# Mutating a nanobody against an Aha1-like protein from Chloroflexota

The surface this nanobody covers runs from a stretch of strands and loops, across a neighbouring helix, to the target's charged C-terminal tail. It offers a mixture of aromatic rings, acidic groups and basic side chains. The target is an Activator of Hsp90 ATPase homologue 1/2-like C-terminal domain-containing protein from unclassified Chloroflexota.

Target sequence: MAVETKVIERVITIDAPPATVFRLLTDPAQYVRWKGKLAELEPQPGGKFRVEFASTKDIAAGKYVEVIRDRRVVFTWGWEGNEMVPPGSSTVEIDLEPTGSGTRLRLVHRGLPDGAVTSHTEGWDYFLPRLVDVGAGREPREAPEAEAKR

Starting nanobody, a VHH of 124 residues: EVQLVESGGGLVQPGGSLRLSCAASGRISIFASMGWYRQAPGKGRELVAGISGFSGNTGYADSVKGRFTISRDNAKNTLYLQMNSLRPEDTAVYYCAFKPFSFSDDDDDEYDYWGQGTLVTVSS

Backbone model:
Amino acid sequence: MAVETKVIERVITIDAPPATVFRLLTDPAQYVRWKGKLAELEPQPGGKFRVEFASTKDIAAGKYVEVIRDRRVVFTWGWEGNEMVPPGSSTVEIDLEPTGSGTRLRLVHRGLPDGAVTSHTEGWDYFLPRLVDVGAGREPREAPEAEAKR
Amino acid sequence: EVQLVESGGGLVQPGGSLRLSCAASGRISIFASMGWYRQAPGKGRELVAGISGFSGNTGYADSVKGRFTISRDNAKNTLYLQMNSLRPEDTAVYYCAFKPFSFSDDDDDEYDYWGQGTLVTVSS
């Protein structure tokens, strides 16, 4: 990165082939297993990206920029109704690389304003482990306060 | 166990300002939704302002829009309500509330944790 700040980058390993991970990223029924309640995903350049979260009623929205089957997904990101991070104002790039029987996933989220970087970093640090769990055939982990609610 | 303690209430003249604080003890995810409610004597509890945990989107009752501002400081585990241009009809006990983040398919908007309340009286 030429800019020294304000890019979120994470690398994770998922115990599933790239085709399985790609479906978890692009198939609405698979996506909501790890992130969101409802997903409207049209994974081709210009297609809709829209995910509604249950407990907060927030809607993340954007458009796909690049989709290469089993290898790469790029979409824009923002929150409906949000002035700081409106739909289309930031970009998520995900690359998949085969590693034996699994997948190395690299996520880059760029273009967030300074005031939004920490919250989105914490968001990805919560959701990416859930993607790892689902990819491995495990139950996705829950948020600690959701457990305490009971 | 989350405990919520409101402060900053008091007696103020019409047109005045107050800032309410809600300090939370215990662990609160940055993804929790938080809000301010109020209850005037003989009336039901009504939502005044809310702030979403993920987006930070805010929402306000029509009666306070443009006059009240909700904010949160996650580092201090504190929710605020800045109340400007106060009117006698804003007189109420103000409660902060917290809804834990959950992935369950729960369309219930009920908050799970409530403070004890802080009284705001707007009177000449």

All structures here are computed, and every effect on binding is estimated from those models rather than measured. Numbering is sequential along each chain and follows no antibody scheme. Each variant is built from, and compared with, the best design so far, called the parent.

## G53D+S55D

Both mutations lie in CDR2. Binder Gly53 has no consistent partner, while binder Ser55 rests against target Asp58 and Trp79, hydrogen bonding to Asp58 through its hydroxyl and to Asp58 and Asn82 through its backbone.

G53D+S55D is predicted to weaken binding greatly. No reliable docking emerges, plausibly because the new carboxylates would be repelled by target Asp58.

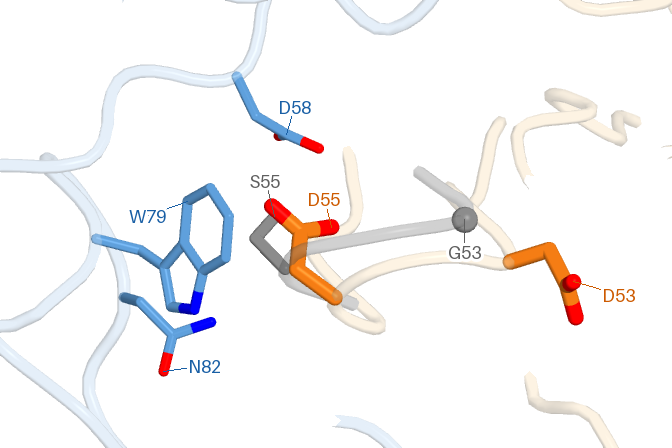
S55D and G53D laid onto the parent's pose near target Asp58, Trp79 and Asn82, with old side chains gray, new ones orange and target residues blue. Dashes in these pictures mark polar contacts in a single prediction; the discussion ignores those that don't recur across predictions.

## S52P+S102K+D105E

Binder Ser52 in CDR2 hydrogen bonds to target Asp58. In CDR3, the Ser102 backbone bonds to the target's own Ser55, and Asp105 pairs with target Lys37.

In the models, this combination seems to hurt binding, and the nanobody's placement becomes uncertain. Proline removes a hydroxyl that served Asp58 and may strain the loop, though any of the three mutations could contribute.

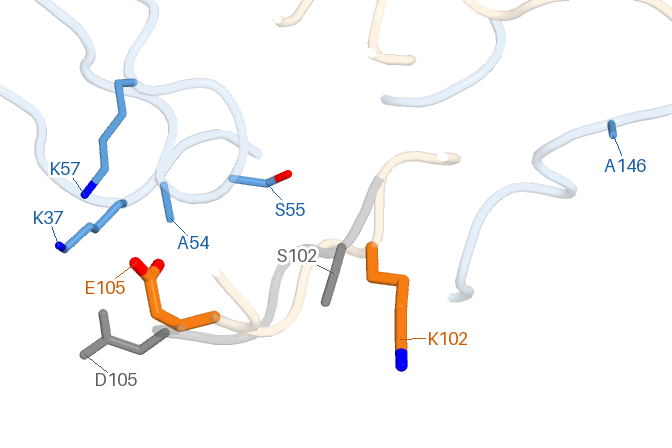
S102K and D105E, with target Lys37, Ser55 and Lys57.

## S52T+S55T

Both binder serines hydrogen bond to target Asp58, and threonine keeps each hydroxyl while adding a methyl group.

The computed verdict is strongly destabilizing for binding, with no well-defined complex. Hydroxyls alone appear insufficient: branching at one or both positions may crowd the fit around the aspartate.

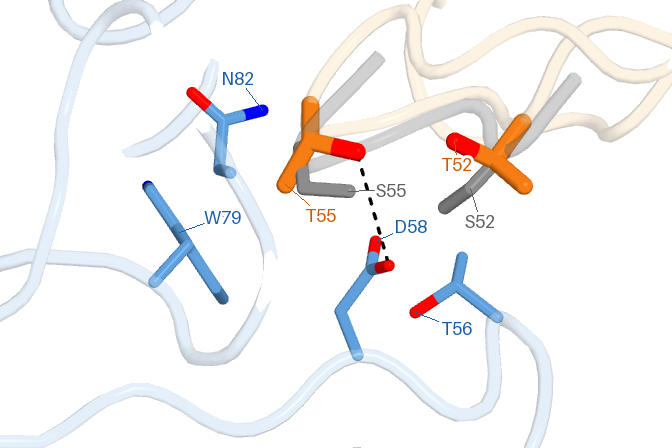
S55T and S52T, with target Thr56, Asp58, Trp79 and Asn82.

## S55Y+D112R

Binder Ser55 sits among target Asp58, Trp79 and Asn82, while Asp112 in CDR3 forms a salt bridge with target Lys149.

With these mutations, the nanobody is expected to bind much worse, and it cannot be placed with confidence. The tyrosine ring may be too large for the serine's niche, and arginine would face a like charge.

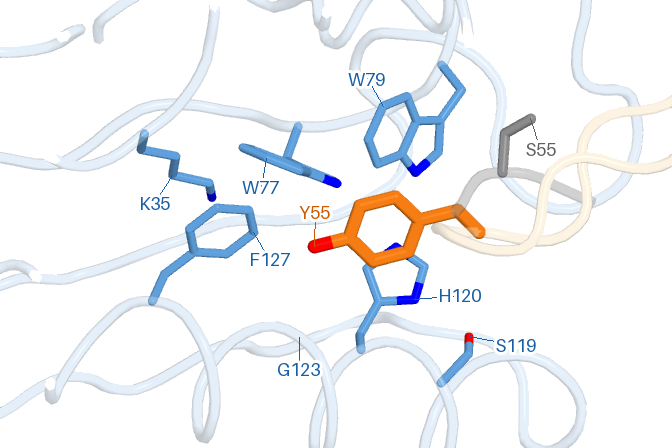
S55Y, with target Trp77, Trp79, His120 and Phe127.

## S55K+F103K

Lysines replace binder Ser55, beside target Asp58, and CDR3 Phe103, which lies against target Tyr126, Phe127 and Arg130.

The pair sharply weakens predicted binding and leaves the docking unresolved. Lysine might seem a match for Asp58, but it probably cannot reproduce serine's close hydrogen bonding, and the other lysine would approach positively charged Arg130.

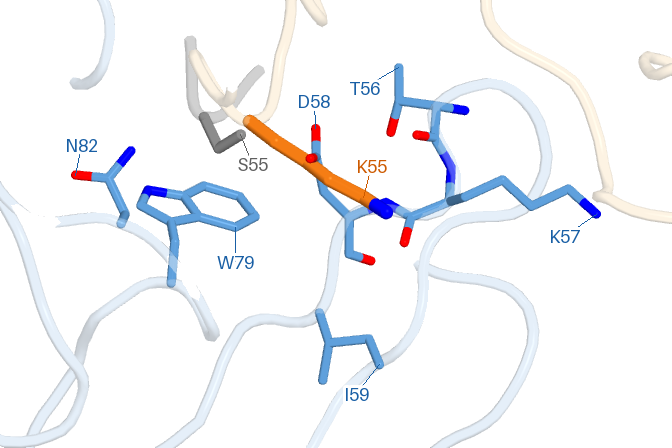
S55K laid onto the parent's pose, with target Lys57, Asp58, Trp79 and Asn82.

## S55F+Y113K

This variant removes the Ser55 hydroxyl that bonds to target Asp58 and replaces CDR3 Tyr113, which only grazes target Ala148.

Modelled binding seems to suffer badly, and no dependable complex results. Since Tyr113 makes so little contact, bulk at position 55 is the likelier cause, although an effect on CDR3 shape remains possible.

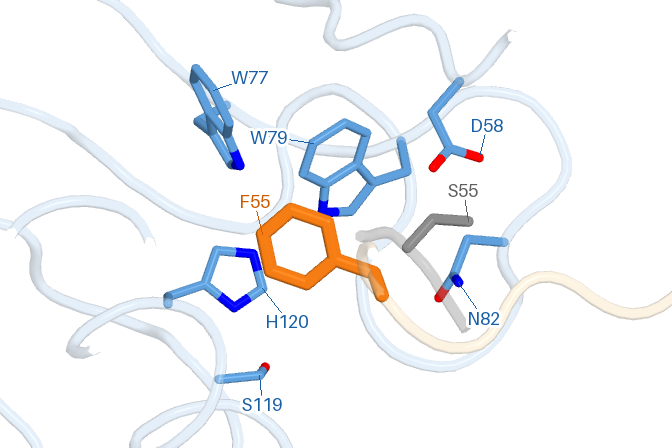
S55F laid onto the parent's pose, with target Asp58, Trp77, Trp79 and Asn82.

## S29Y+S55D

Binder Ser29 in CDR1 touches and hydrogen bonds to target Glu145. It becomes tyrosine, while Ser55, a partner of target Asp58, again becomes aspartate.

The prediction is a large destabilization of binding, without a trustworthy pose. Both S55D variants fare alike despite different accompanying mutations, which suggests that an acid is unwelcome next to Asp58.

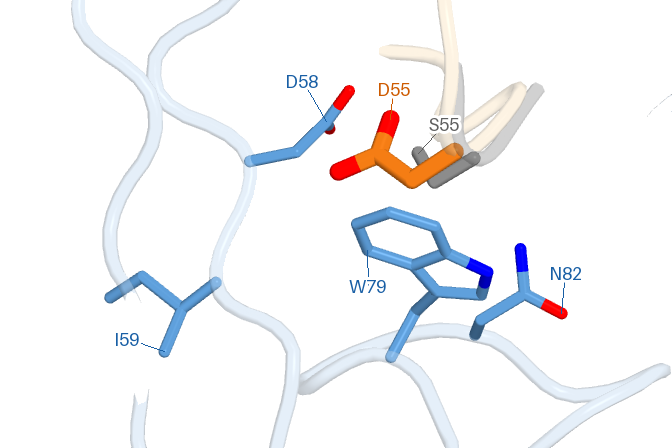
S55D laid onto the parent's pose, with target Asp58, Ile59, Trp79 and Asn82.

## S29A+S55P

Here binder Ser29 and Ser55 give up the hydroxyls that bond to target Glu145 and Asp58, respectively.

If both are changed, the nanobody is predicted to bind far worse. Its position is again uncertain. Proline has no backbone NH and restricts the turn, so it probably disrupts the main-chain bonding at position 55 as well. The starting design is still the parent.

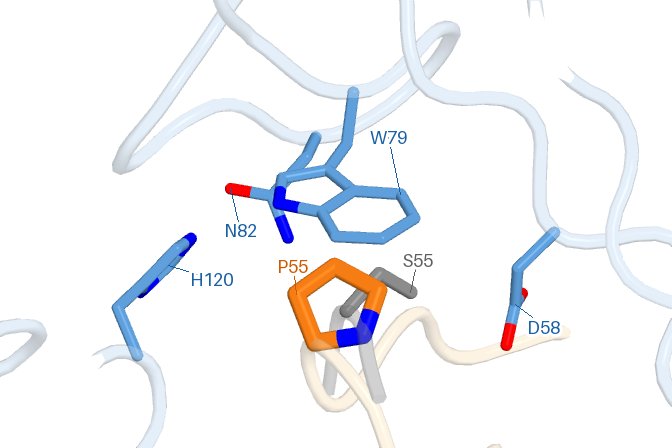
S55P, with target Asp58, Trp79, Asn82 and His120.

## I28T+F31Y

In CDR1, Ile28 makes no persistent contact, and Phe31 lies on the target helix at Glu122, Gly123 and Tyr126.

I28T+F31Y strengthens predicted binding and becomes the parent. Tyr31 keeps the ring's packing and adds hydrogen bonds to the backbone of target Ser119 and Gly123. Elsewhere, the backbones of binder Phe54 and Pro100 gain bonds to target Asp58 and Ser55, respectively, and Phe103 reaches target Glu142. Thr28 has no steady partner, so tyrosine offers the more visible explanation, but the two mutations are not tested apart.

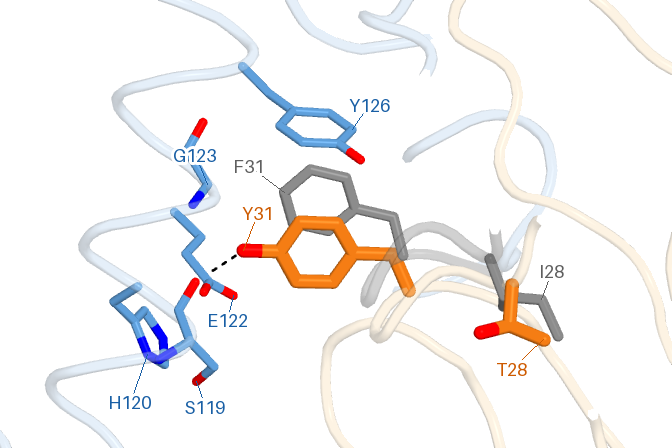
F31Y and I28T, with target Ser119, Glu122, Gly123 and Tyr126.

## G53L+F103L

In this parent, binder Gly53 brushes target Thr56 and Asp58, and Phe103 contacts target Tyr126, Phe127, Arg130, Glu142 and Ala143.

The two leucines seem to hurt modelled binding severely, leaving no clear docking. A side chain at position 53 may distort the CDR2 turn, and leucine at 103 may cover its patch less well than a flat ring.

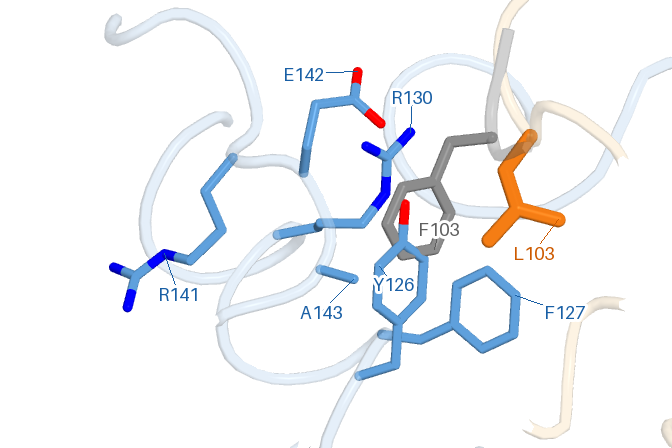
F103L, with target Tyr126, Phe127, Arg130 and Glu142.

## S29F+F103D

Binder Ser29 now only skims target Tyr126, while Phe103 spans the patch around target Tyr126, Phe127 and Arg130.

The computed verdict is stabilizing for binding, and both mutations carry forward. Asp103 hydrogen bonds to Tyr126 and forms a salt bridge with Arg130, so specific polar pairing may compensate for the lost ring. Phe29 has only glancing contact with target Glu145, but the backbones of binder Ile30 and Tyr31 now bond to that glutamate. Tyr31 also trades its bonds to target Ser119 and Gly123 for one to the Glu122 backbone. The gain could come from either loop.

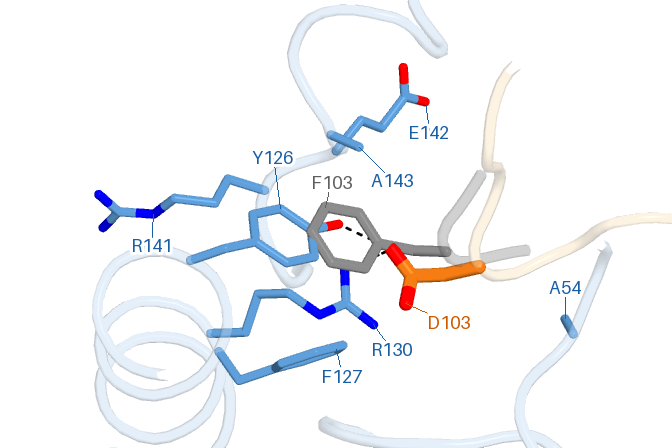
F103D, with target Tyr126, Phe127, Arg130 and Arg141.

## N57S+D105E

Binder Asn57 in CDR2 hydrogen bonds to target Asn82 and the backbone of Glu80, and also packs against Asn82. Binder Asp105 now leans on target Ser55.

With this pair, the nanobody is expected to bind worse. Ser57 keeps the Asn82 bond but loses Glu80, probably for lack of reach, and Glu105 scarcely meets target Ala54. Binder Phe54 also gains contact with target Gly123 while losing its packing on Phe53 and Asp58.

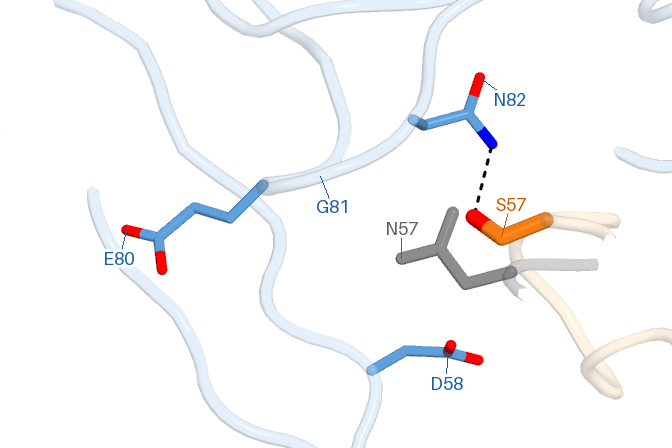
N57S, with target Asp58, Glu80, Gly81 and Asn82.

## G53A+S102P

Binder Gly53 lightly touches target Thr56 and Asp58, and the Ser102 backbone hydrogen bonds to target Ser55.

G53A+S102P greatly weakens predicted binding, and the nanobody shifts on the target. Ala53 gains a backbone bond to Asp58, but Pro102 makes no lasting contact. Binder Tyr31 lets go of target Glu145, which gains a salt bridge with binder Arg27. Both mutations restrict the backbone, so an altered loop shape is a plausible cause.

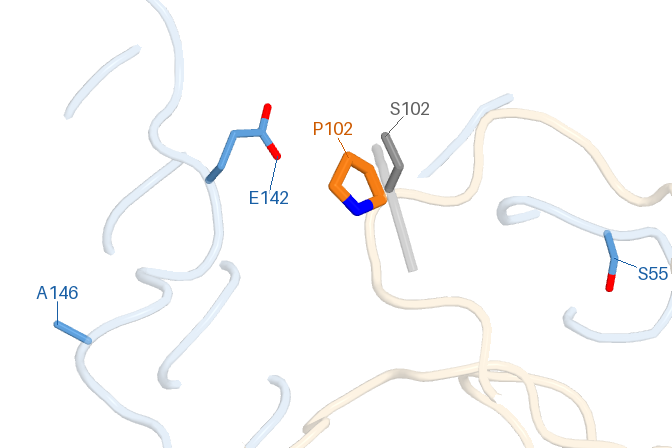
S102P, with target Ser55, Glu142 and Ala146.

## Y31F+F101Y+S102A

Binder Tyr31 bonds to the backbone of target Glu122, and Phe101 rests on target Tyr126 and Ala143; both bond through their backbones to target Glu145. Binder Ser102 has its backbone bond to target Ser55.

This combination seems to help binding in the models and becomes the parent. The restored Phe31 packs against target Glu122, Gly123 and Tyr126. Tyr101 lies against target Ser55, Thr56, Phe127 and Ala143, and adds a main-chain bond to the Ala146 backbone. Both keep their bonds to Glu145, while Ala102 makes only faint contacts. Broader aromatic packing may outweigh the lost hydrogen bonds, though no single mutation can be credited.

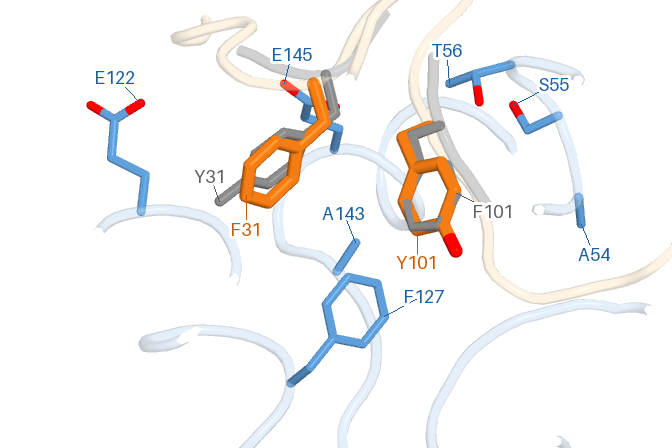
F101Y and Y31F, with target Ser55, Thr56, Glu122, Phe127 and Glu145.

## A32K+D107W

The backbone of CDR1 Ala32 hydrogen bonds to target Glu145, and CDR3 Asp107 forms a salt bridge with target Lys57.

The predicted effect on binding is strongly destabilizing, and the pose moves. Lys32 makes a salt bridge with Glu145, but binder residues 30 and 32 lose their backbone bonds to it. Trp107 merely packs against Lys57. The new ion pair probably cannot repay the disturbed CDR1 contacts and the lost salt bridge.

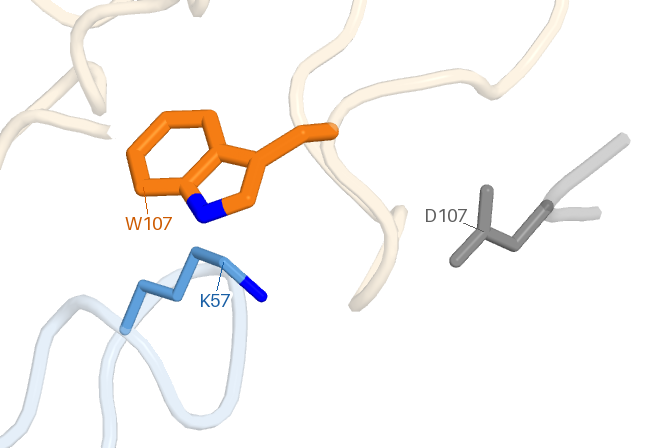
D107W beside target Lys57, with the parent laid onto the new pose.

## F54L+Y101H

Binder Phe54 nestles among target Phe53, Thr56, Asp58, Trp79 and Phe127, with a backbone bond to Asp58. Binder Tyr101 bridges the target's Ser55 loop, Phe127 and the tail.

If both are replaced, the nanobody is predicted to bind much worse. In the shifted complex, Leu54 retains only packing on Phe53, Asp58 and Trp79, His101 has no stable contact, and binder Ile30 loses target Glu122 and Glu145. The smaller side chains probably fill this central region too poorly to hold the pose.

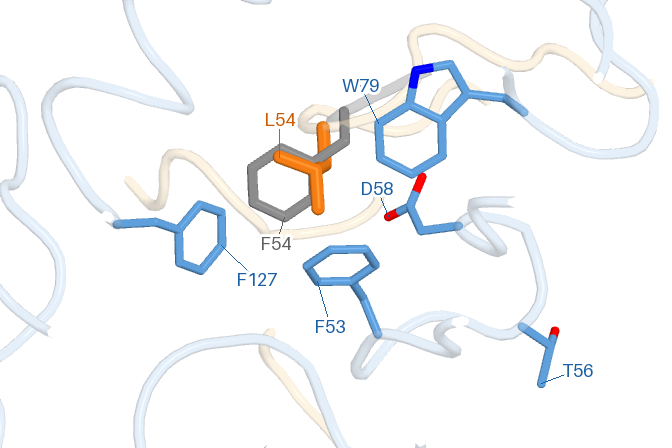
F54L, with target Phe53, Thr56, Asp58, Trp79 and Phe127.

## The resulting design: I28T+S29F+F101Y+S102A+F103D

The best design is the one produced by Y31F+F101Y+S102A, with position 31 back at its original phenylalanine. It is predicted to bind far better than the start, and its interface is modelled with confidence.

Final sequence: EVQLVESGGGLVQPGGSLRLSCAASGRTFIFASMGWYRQAPGKGRELVAGISGFSGNTGYADSVKGRFTISRDNAKNTLYLQMNSLRPEDTAVYYCAFKPYADSDDDDDEYDYWGQGTLVTVSS

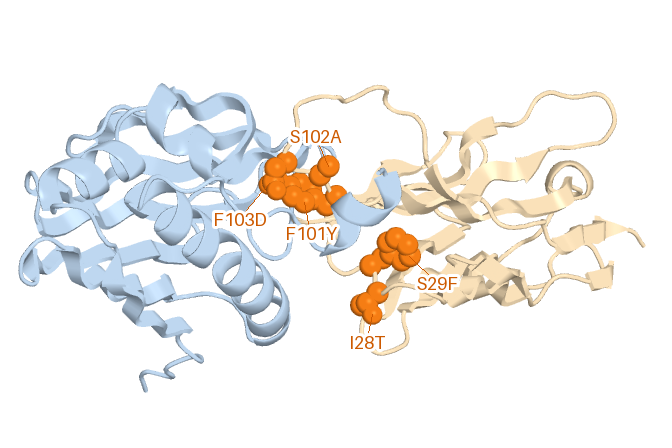
The whole final complex, with the target pale blue, the binder pale orange and side chains that differ from the start as orange spheres.

## What this target wants from a binder

The predictions favor a compact CDR2 around target Asp58, Trp79 and Asn82, with serines at 52 and 55, glycine at 53, phenylalanine at 54 and asparagine at 57. Every variant that replaces binder Ser55 fares far worse, although each carries a second mutation.

Along the target helix, the models favor aromatic rings at binder positions 31 and 101, phenylalanine and tyrosine in the best combination, with aspartate at 103 facing target Tyr126 and Arg130. Target Glu145 is held by the backbones of binder residues 30, 31, 32 and 101, so loop shape probably matters alongside side-chain chemistry. Small residues at 32 and 102 fit that arrangement. Acids complete the interface, with binder Asp107 and Asp109 meeting target Lys57, and Asp112 meeting target Lys149.

The changes to avoid, all inferred from combined mutations, are bulk, branching or charge at 55, any side chain at 53, and proline at 52, 55 or 102. The predictions also disfavor shrinking 54, 57 or 101, and trading established backbone bonds and salt bridges for long side chains at 32 and 107.